Shaping a nanobody to the C-terminal edge of a DUF4406 protein

A leucine lies at the centre of this site, on a strand flanked by loops and helices, with a glutamine, a lysine and an isoleucine of the starting nanobody gathered against it. The target is a DUF4406 domain-containing protein from Candidatus Thorarchaeota. Every structure and change in binding described here is a computational prediction, not an experimental observation.

Target sequence: MKSMKIYVAGPYSGSTLEEIQENVRRAMEAGLKIWKKGHFPYIPHLTHWPDMLARELEIEMDWEDYMNWHAPWVDHCDALFLLAESKGALLEYNRVKKDGKLVFHTLEEIPSVERALTWAQDCISDDI

Starting nanobody sequence: EVQLVESGGGLVQAGGSLRLSCVASGIDISGDQMAWYRQPPGNERDWVATIKGSILLYADSVKGRFTVSRDNAKNTLYLQMNSLEPEDTATYYCWDNTKRIWGQGTLVTVSS

Co-folded model of the target and the binder:
């Protein structure tokens, strides 16, 4: 099996900053574990930091902006890992399912593979 | 009406083999992401194997011993279990991940 681009879908929003940051931490942890299994994680929760900056700069961003931001990356991924359910995560899950792509509900379901070579690795190797 | 029905469970001695079947009724499982789960006595339900198209995935604990397959013409999912160990004792469940439907389960008991 080849390395996959895997979208990490899960809750972000919370009633407190602490709750939001815990959701971000869980998504990053899942992404790191997916990386260690030889796959390429996309972690949409990393827009937490652009969102903090947007508030600082008084740039209006809302939930729909982030859903639209991530949508092309959902489509670019080969599979989706559903970390936990939320409105946004279920929309992404249903999209990936409709496209006939593989969906994972547990990290155990994700096979460990030898990581596929990338153009970046080719460039690094060619620097000799 | 809409259901997944597992069969083929039973008592088997360690080192033995069993073949589980999961027959779908009221739905067509062709092309679906299908899986087997198991629940050991007194424990949580654990993932065993997944099939989608030509992709076959296995839990480390069963890799090399279990084989998942499907027959779309019979609307049936299979689990071939070889080299059974007492730790494989569980109720085995069929799961249609695409439609989010569980089967009723079939008990497998592996005696030493």
């Amino acid at each position: 099996m080849k390395s996959m681009k895997i979208y990490v879908a899960g809750p972000y929003s919370g009633s407190t900053l602490e709750e939001i940051q815990e959701n971000v931490r869980r998504a990053m942890e899942a992404g790191l574990k997916i990386w260690k299994k030889g796959h390429f994680p996309y972690i949409p929760h990393l827009t937490h930091w652009p969102d903090m900056l947007a508030r600082e700069l008084e740039i209006e961003m809302d939930w729909e902006d982030y859903m639209n931001w991530h949508a092309p990356w959902v489509d670019h991924c080969d599979a989706l890992f559903l970390l936990a359910e939320s409105k946004g995560a279920l929309l992404e899950y249903n999209r990936v399912k409709k496209d006939g792509k593989l969906v994972f509900h547990t990290l155990e379901e994700i096979p460990s593979v030898e990581r596929a070579l990338t153009w970046a690795q080719d460039c690094i190797s060619d620097d000799i | 009406e809409v259901q997944l029905v597992e069969s083929g469970g039973g008592l088997v001695q360690a080192g033995g083999s069993l073949r589980l079947s999961c027959v779908a009724s009221g739905i067509d499982i062709s092309g679906d992401q299908m899986a087997w789960y198991r629940q050991p006595p007194g424990n949580e339900r654990d993932w065993v194997a997944t099939i989608k198209g030509s992709i076959l995935l296995y839990a480390d604990s069963v890799k090399g011993r279990f084989t998942v397959s499907r027959d779309n013409a019979k609307n049936t999912l299979y689990l071939q279990m070889n080299s059974l160990e007492p730790e494989d004792t569980a109720t085995y469940y069929c799961w249609d991940n695409t439609k989010r439907i569980w089967g009723q389960g079939t008990l497998v008991t592996v005696s030493s």

Numbering runs sequentially along each chain and follows no antibody scheme. The central leucine is target L102, contacted by binder Q33 in CDR1 and by K52 and I55 in CDR2. Nearby, binder L57 rests on target M1, F104 and P111, and framework residue W47 lies against target E108 and E109. In CDR3, N97 and R100 hydrogen-bond to target H105, R100 forms a salt bridge with target E85, and the backbone of T98 bonds to target K97. Each variant carries one substitution in the nanobody and is compared with the baseline, the best design up to that point.

Q33T, in CDR1, ranks lower than the starting design. The glutamine lies against target L102 and hydrogen-bonds to the backbone of target V103. Threonine is also polar, but it is shorter and branches close to the main chain, so it probably cannot reach the strand. The variant has no reliably modelled binding position, and its contacts cannot be described.

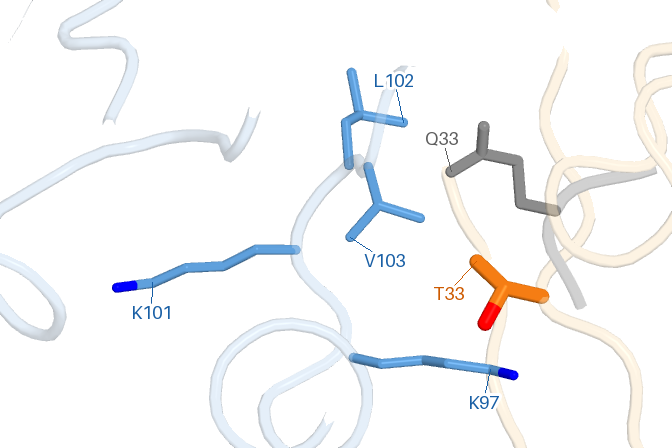
Q33T beside target K97, K101, L102 and V103, with the old side chain in gray, the new one in orange and target residues in blue. Here and below, any dashes link polar atoms that lie close in one sampled model; only those that persist from model to model count as bonds in the text.

Q33S is predicted to be deleterious, and its complex is likewise uncertain. Serine offers a hydroxyl without threonine's methyl branch, so branching alone is an unlikely explanation. What both replacements lack is the long arm that carries glutamine's amide to the backbone of target V103.

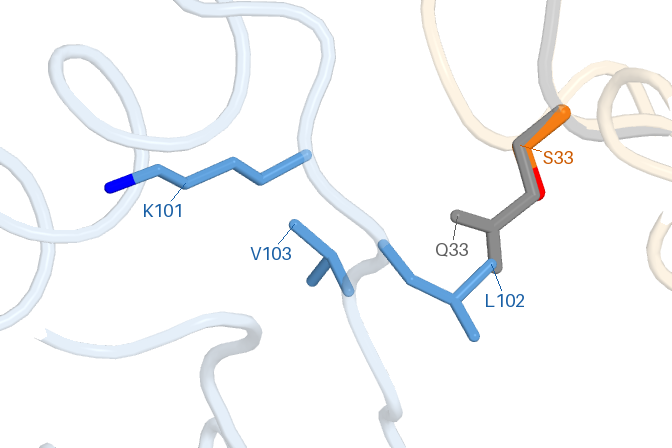
Q33S laid onto the earlier design's pose, near target K101, L102 and V103.

The predicted effect of T50R, in CDR2, is negative. The threonine only grazes target E109, and an arginine might in principle pair with that acid. Yet no dependable complex emerges. The long side chain may be hard to accommodate here, although the existing contact says little about the cause.

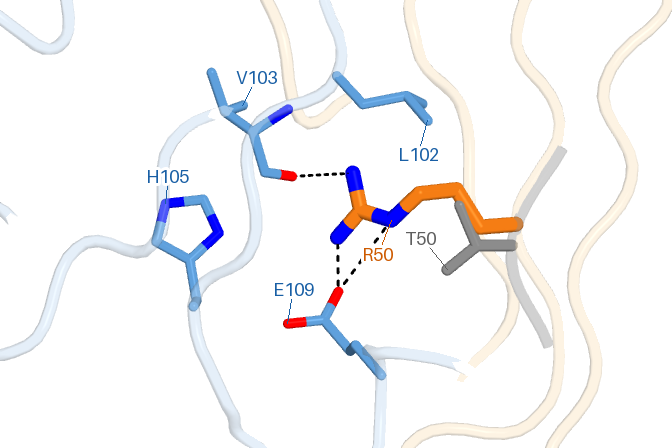
T50R with target L102, V103, H105 and E109.

N97E, in CDR3, ranks higher. The asparagine hydrogen-bonds only to target H105. Glutamate keeps that bond, adds one to target Y93, and lies against target V103 and H105. Its extra methylene plausibly lets the carboxylate accept hydrogen bonds from both ring side chains while the aliphatic stem meets the valine. This variant becomes the baseline.

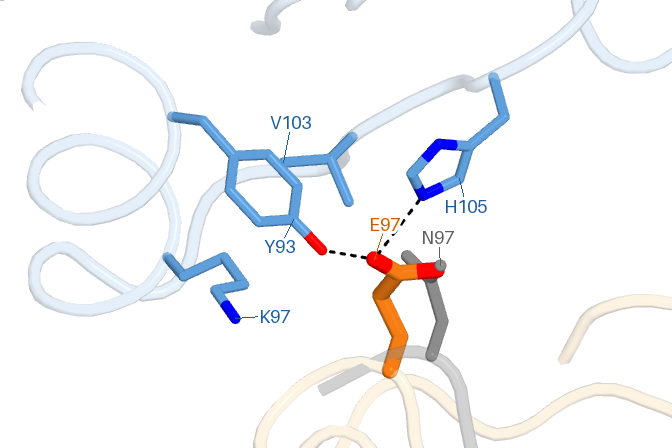
N97E among target Y93, K97, V103 and H105.

E97D is predicted to be deleterious. Aspartate still bonds to and rests against target H105, but it loses target Y93 and V103. Binder R100 picks up a hydrogen bond to Y93, apparently without making up the difference. Since aspartate and glutamate carry the same charge, the comparison suggests that reach matters and that an acid alone is not enough.

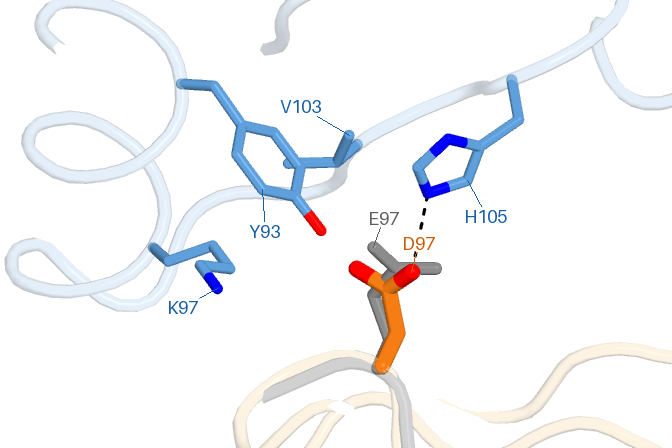
E97D with target Y93, K97, V103 and H105.

K52T, in CDR2, ranks far lower. The baseline lysine lies along target G100 and L102 and hydrogen-bonds to the G100 backbone. A lysine can serve as both a nonpolar chain and a distant hydrogen-bond donor, and threonine is probably too short to do the same. The variant cannot be placed on the target with confidence.

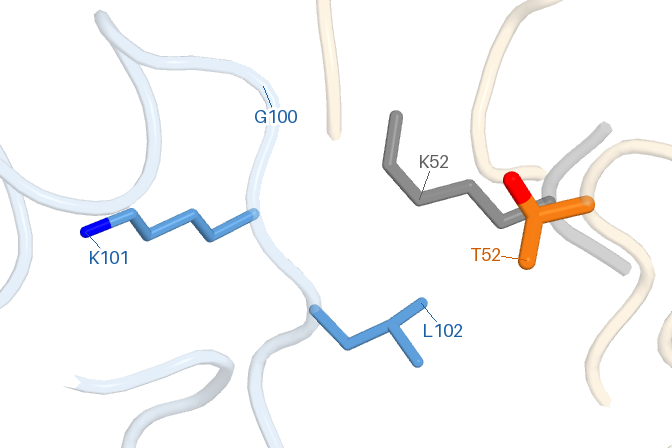
K52T next to target G100, K101 and L102.

For L57N, also in CDR2, the predicted effect is strongly negative. The leucine sits on a nonpolar patch formed by target M1, F104 and P111. Asparagine is of broadly similar shape, but its amide needs hydrogen-bond partners that these side chains are poorly equipped to supply. That mismatch may be why no convincing complex is modelled.

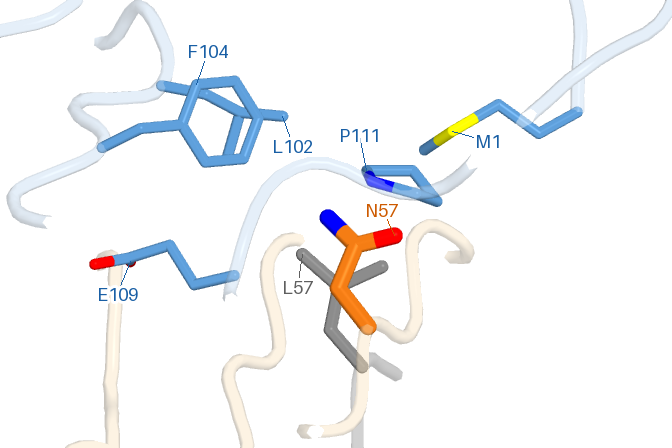
L57N with target M1, L102, F104, E109 and P111.

Q33S, now made in the baseline carrying E97, ranks far lower and again leaves the binding position unresolved. The glutamine here still touches target L102 and bonds to the V103 backbone. The added contacts in CDR3 do not appear to make it dispensable.

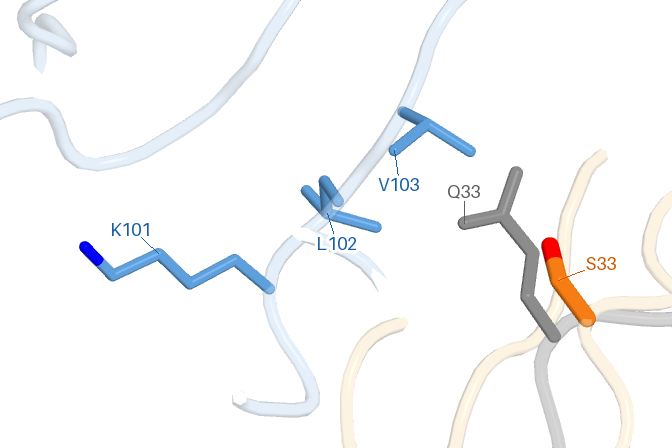
Q33S near target K101, L102 and V103.

A59Y, in CDR2, is predicted to be strongly deleterious. The alanine makes only glancing contact with target E108, and with tyrosine there is no trustworthy complex to inspect. A large, rigid ring may not fit at this position, though the contacts do not establish a clash.

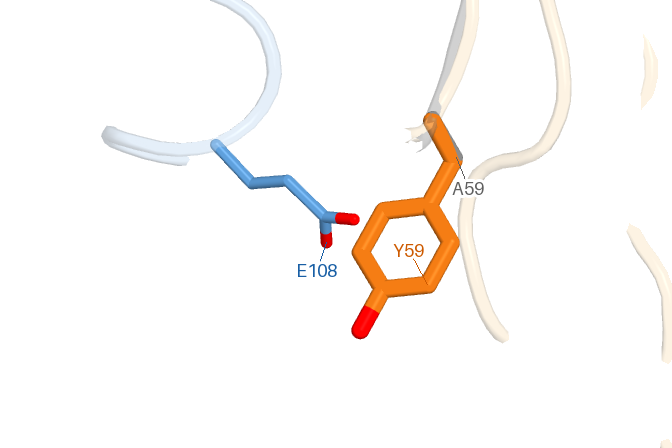
A59Y laid onto the earlier design's pose, beside target E108.

L57D ranks far lower, with no well-defined arrangement on the target. Aspartate would bring a charge to the surface of target M1, F104 and P111 that leucine covers. Removing water from a carboxylate is costly, and the nearby target E109 could add repulsion.

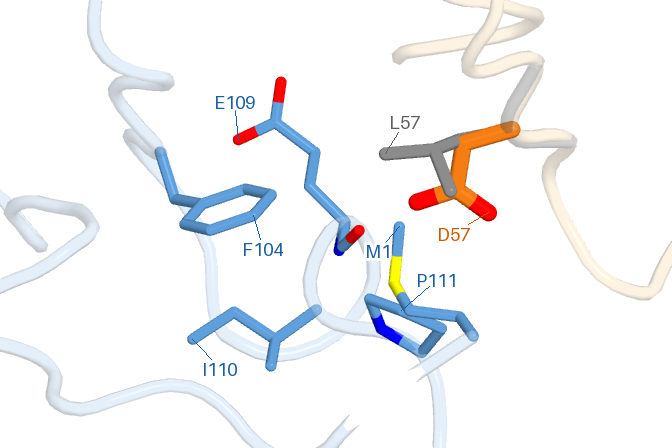
L57D laid onto the earlier design's pose, with target M1, F104, E109, I110 and P111.

The predicted effect of L57A is strongly negative, and the complex is again uncertain. Alanine introduces neither charge nor polarity; it simply removes most of the side chain that meets target M1, F104 and P111. The patch therefore seems to need enough nonpolar bulk to cover it.

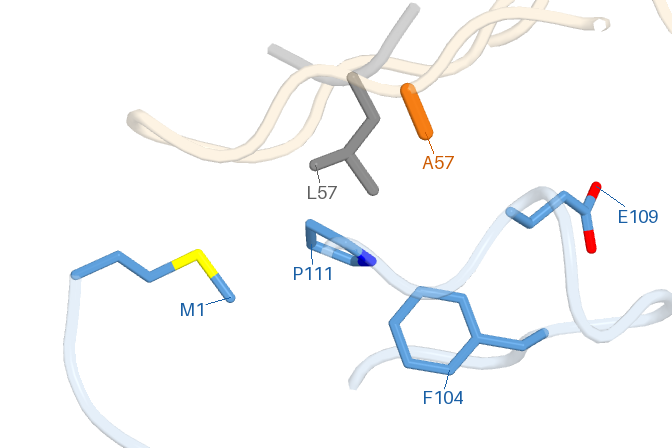
L57A facing target M1, F104, E109 and P111.

A59I is predicted to be beneficial. Where alanine hardly reaches target E108, isoleucine settles against it. A glutamate has methylene groups beneath its charged tip, and a branched aliphatic side chain can make useful contact with them. The gain comes despite the loss of a hydrogen bond between binder Y37 and target E109. Set beside the tyrosine result, it suggests room for moderate bulk only. A59I joins N97E in the baseline.

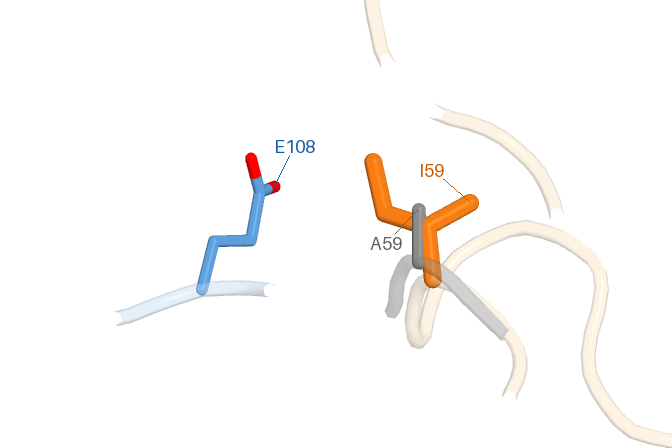
A59I beside target E108.

L57R ranks far lower and yields no reliable complex. Arginine has ample size, and target E108 and E109 are close by, but it replaces a compact hydrocarbon with a long chain ending in a charge. Taken with asparagine, aspartate and alanine, it suggests that target M1, F104 and P111 call for both the size and the nonpolar character of leucine.

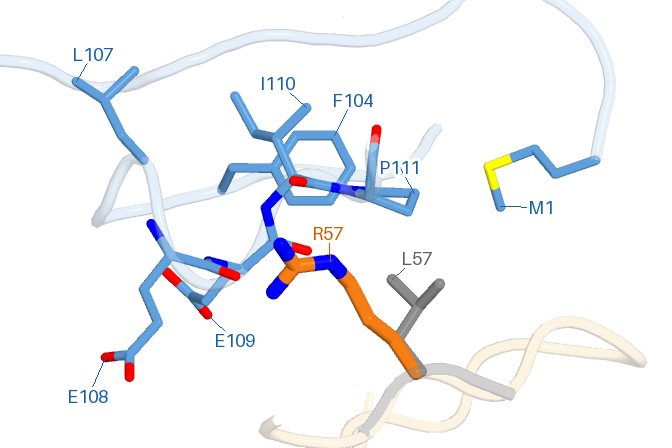
L57R laid onto the earlier design's pose, with target M1, F104, L107, E108, E109, I110 and P111.

E97N, which restores the starting residue, is predicted to be strongly deleterious. In this baseline the glutamate bonds to target Y93 and H105, lies against V103 and H105, and also uses its backbone to bond to target K97. With asparagine, the nanobody's placement becomes uncertain. The direction agrees with the earlier gain from glutamate, though the contacts do not explain why asparagine supports a modelled complex in the starting design and not alongside I59.

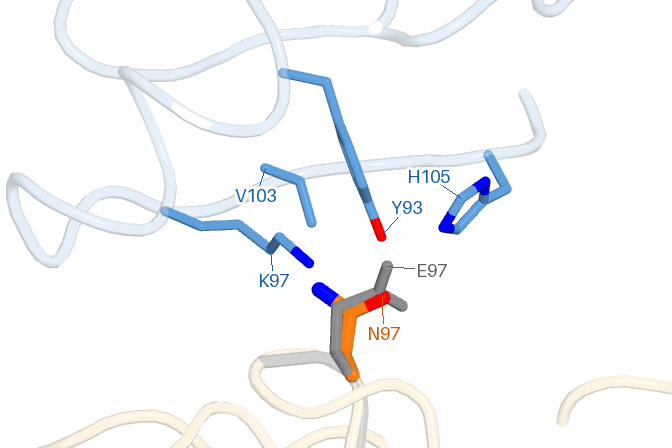
E97N laid onto the earlier design's pose, among target Y93, K97, V103 and H105.

For E97Y, the predicted effect is strongly negative. The tyrosine still lies against target V103 and H105 and forms a new hydrogen bond to target E109, while binder K52 gains contact with target K101. However, the bonds to target Y93, H105 and K97 all disappear. Of the residues tried here, only glutamate bonds to both Y93 and H105 through its side chain, which may be what sets it apart.

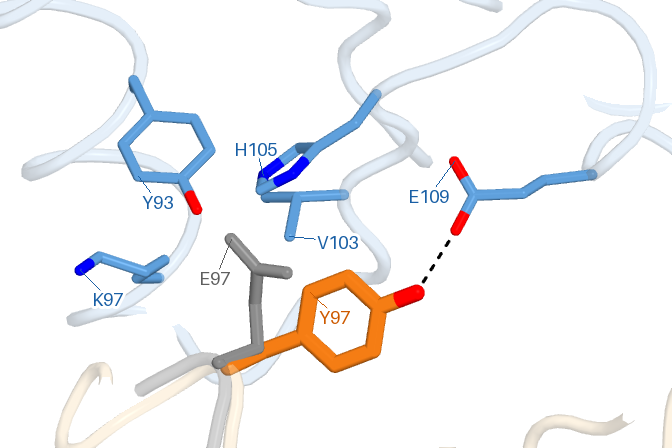
E97Y with target Y93, K97, V103, H105 and E109.

I55R, in CDR2, ranks far lower. The baseline isoleucine touches target M1 and L102, whereas arginine retains only L102. Binder L57 comes into contact with L102 as well, and the backbone bond from binder E97 to target K97 is lost. A charged side chain probably suits this extension of the nonpolar patch poorly, and the change in CDR3 hints at a wider shift in the fit.

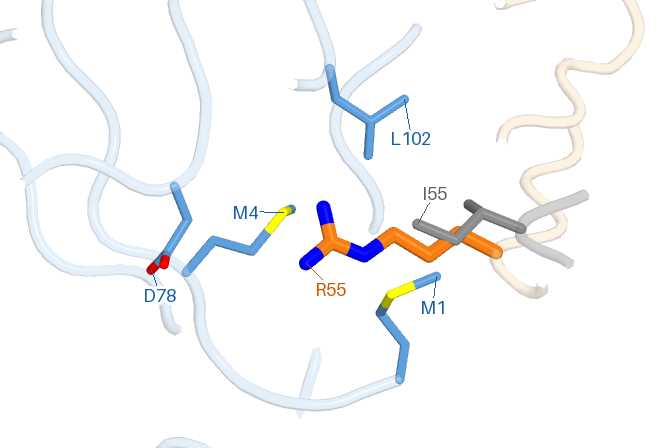
I55R near target M1, M4, D78 and L102.

Q33T, made in the baseline carrying I59 and E97, is predicted to be strongly deleterious, with no secure placement on the target. In this baseline the glutamine's contact is just its hydrogen bond to the backbone of target V103. That points to the bond, more than the contact with L102, as the likely reason short side chains fare poorly here.

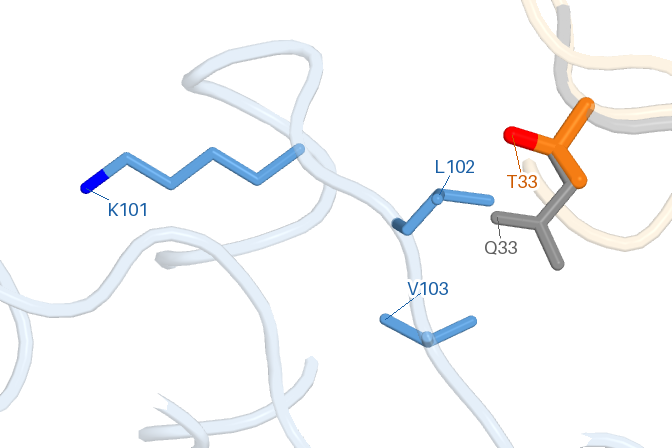
Q33T laid onto the earlier design's pose, near target K101, L102 and V103.

T98Y, in CDR3, ranks higher. Threonine engages target K97 only through a backbone hydrogen bond. Tyrosine preserves that bond, lies against target K97 and G100, and hydrogen-bonds to the backbone of G100 and K101. Its flat ring plausibly suits the lysine's aliphatic stem and the open surface of the glycine, while its hydroxyl reaches the loop. Next door, the backbone of binder E97 exchanges its bond to target K97 for one to target Y93. The substitution is carried forward.

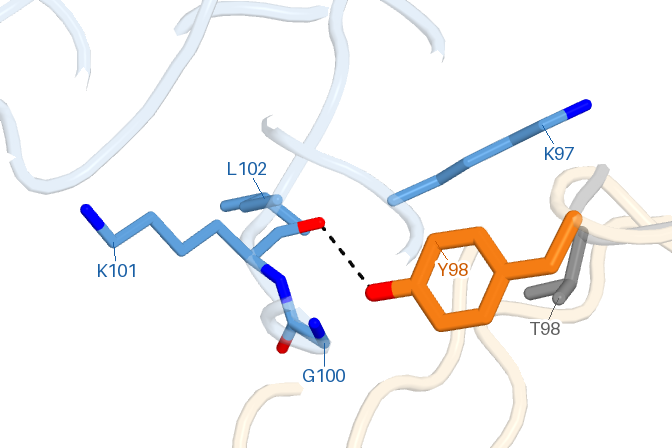
T98Y with target K97, G100, K101 and L102.

The best design overall combines A59I, N97E and T98Y. It ranks far higher than the starting nanobody, and its interface is predicted with confidence.

Final nanobody sequence: EVQLVESGGGLVQAGGSLRLSCVASGIDISGDQMAWYRQPPGNERDWVATIKGSILLYIDSVKGRFTVSRDNAKNTLYLQMNSLEPEDTATYYCWDEYKRIWGQGTLVTVSS

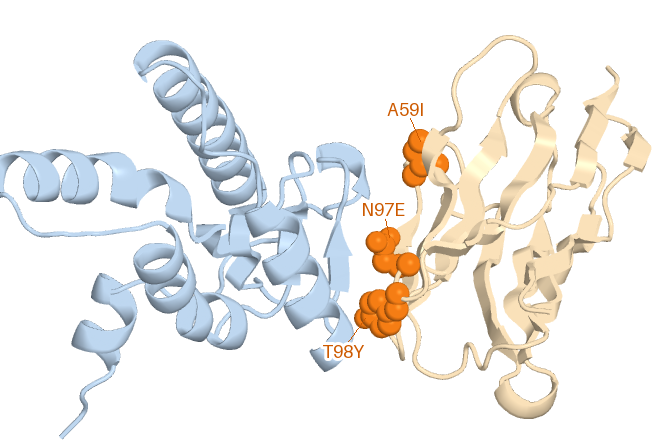
The whole final complex, with the target in pale blue, the binder in pale orange and the side chains that differ from the start as orange spheres.

For this target, the predictions favor a binder that covers the nonpolar patch of M1, L102, F104 and P111 with substantial aliphatic side chains, supplied here by I55 and L57. Around that patch, they favor side chains long enough to reach exposed target backbone: binder Q33 for V103, binder K52 for G100, and binder Y98 for G100 and K101, with its ring against target K97. Binder position 97 is best served by glutamate, which spans target Y93 and H105, and position 59 by a moderately sized aliphatic residue against target E108. Binder W47, on target E108 and E109, and binder R100, paired with target E85, also belong to the final interface, although neither is tested by substitution.

The predictions disfavor shortening the side chains at binder positions 33, 52 and 97, placing a charge at 55, and using a small, polar or charged residue at 57. They also argue against arginine at 50 and tyrosine at 59 or 97. Added size appears to help where it extends the contact while keeping the position's existing hydrogen bonds, and a nearby acid on the target is not reason enough to introduce an arginine.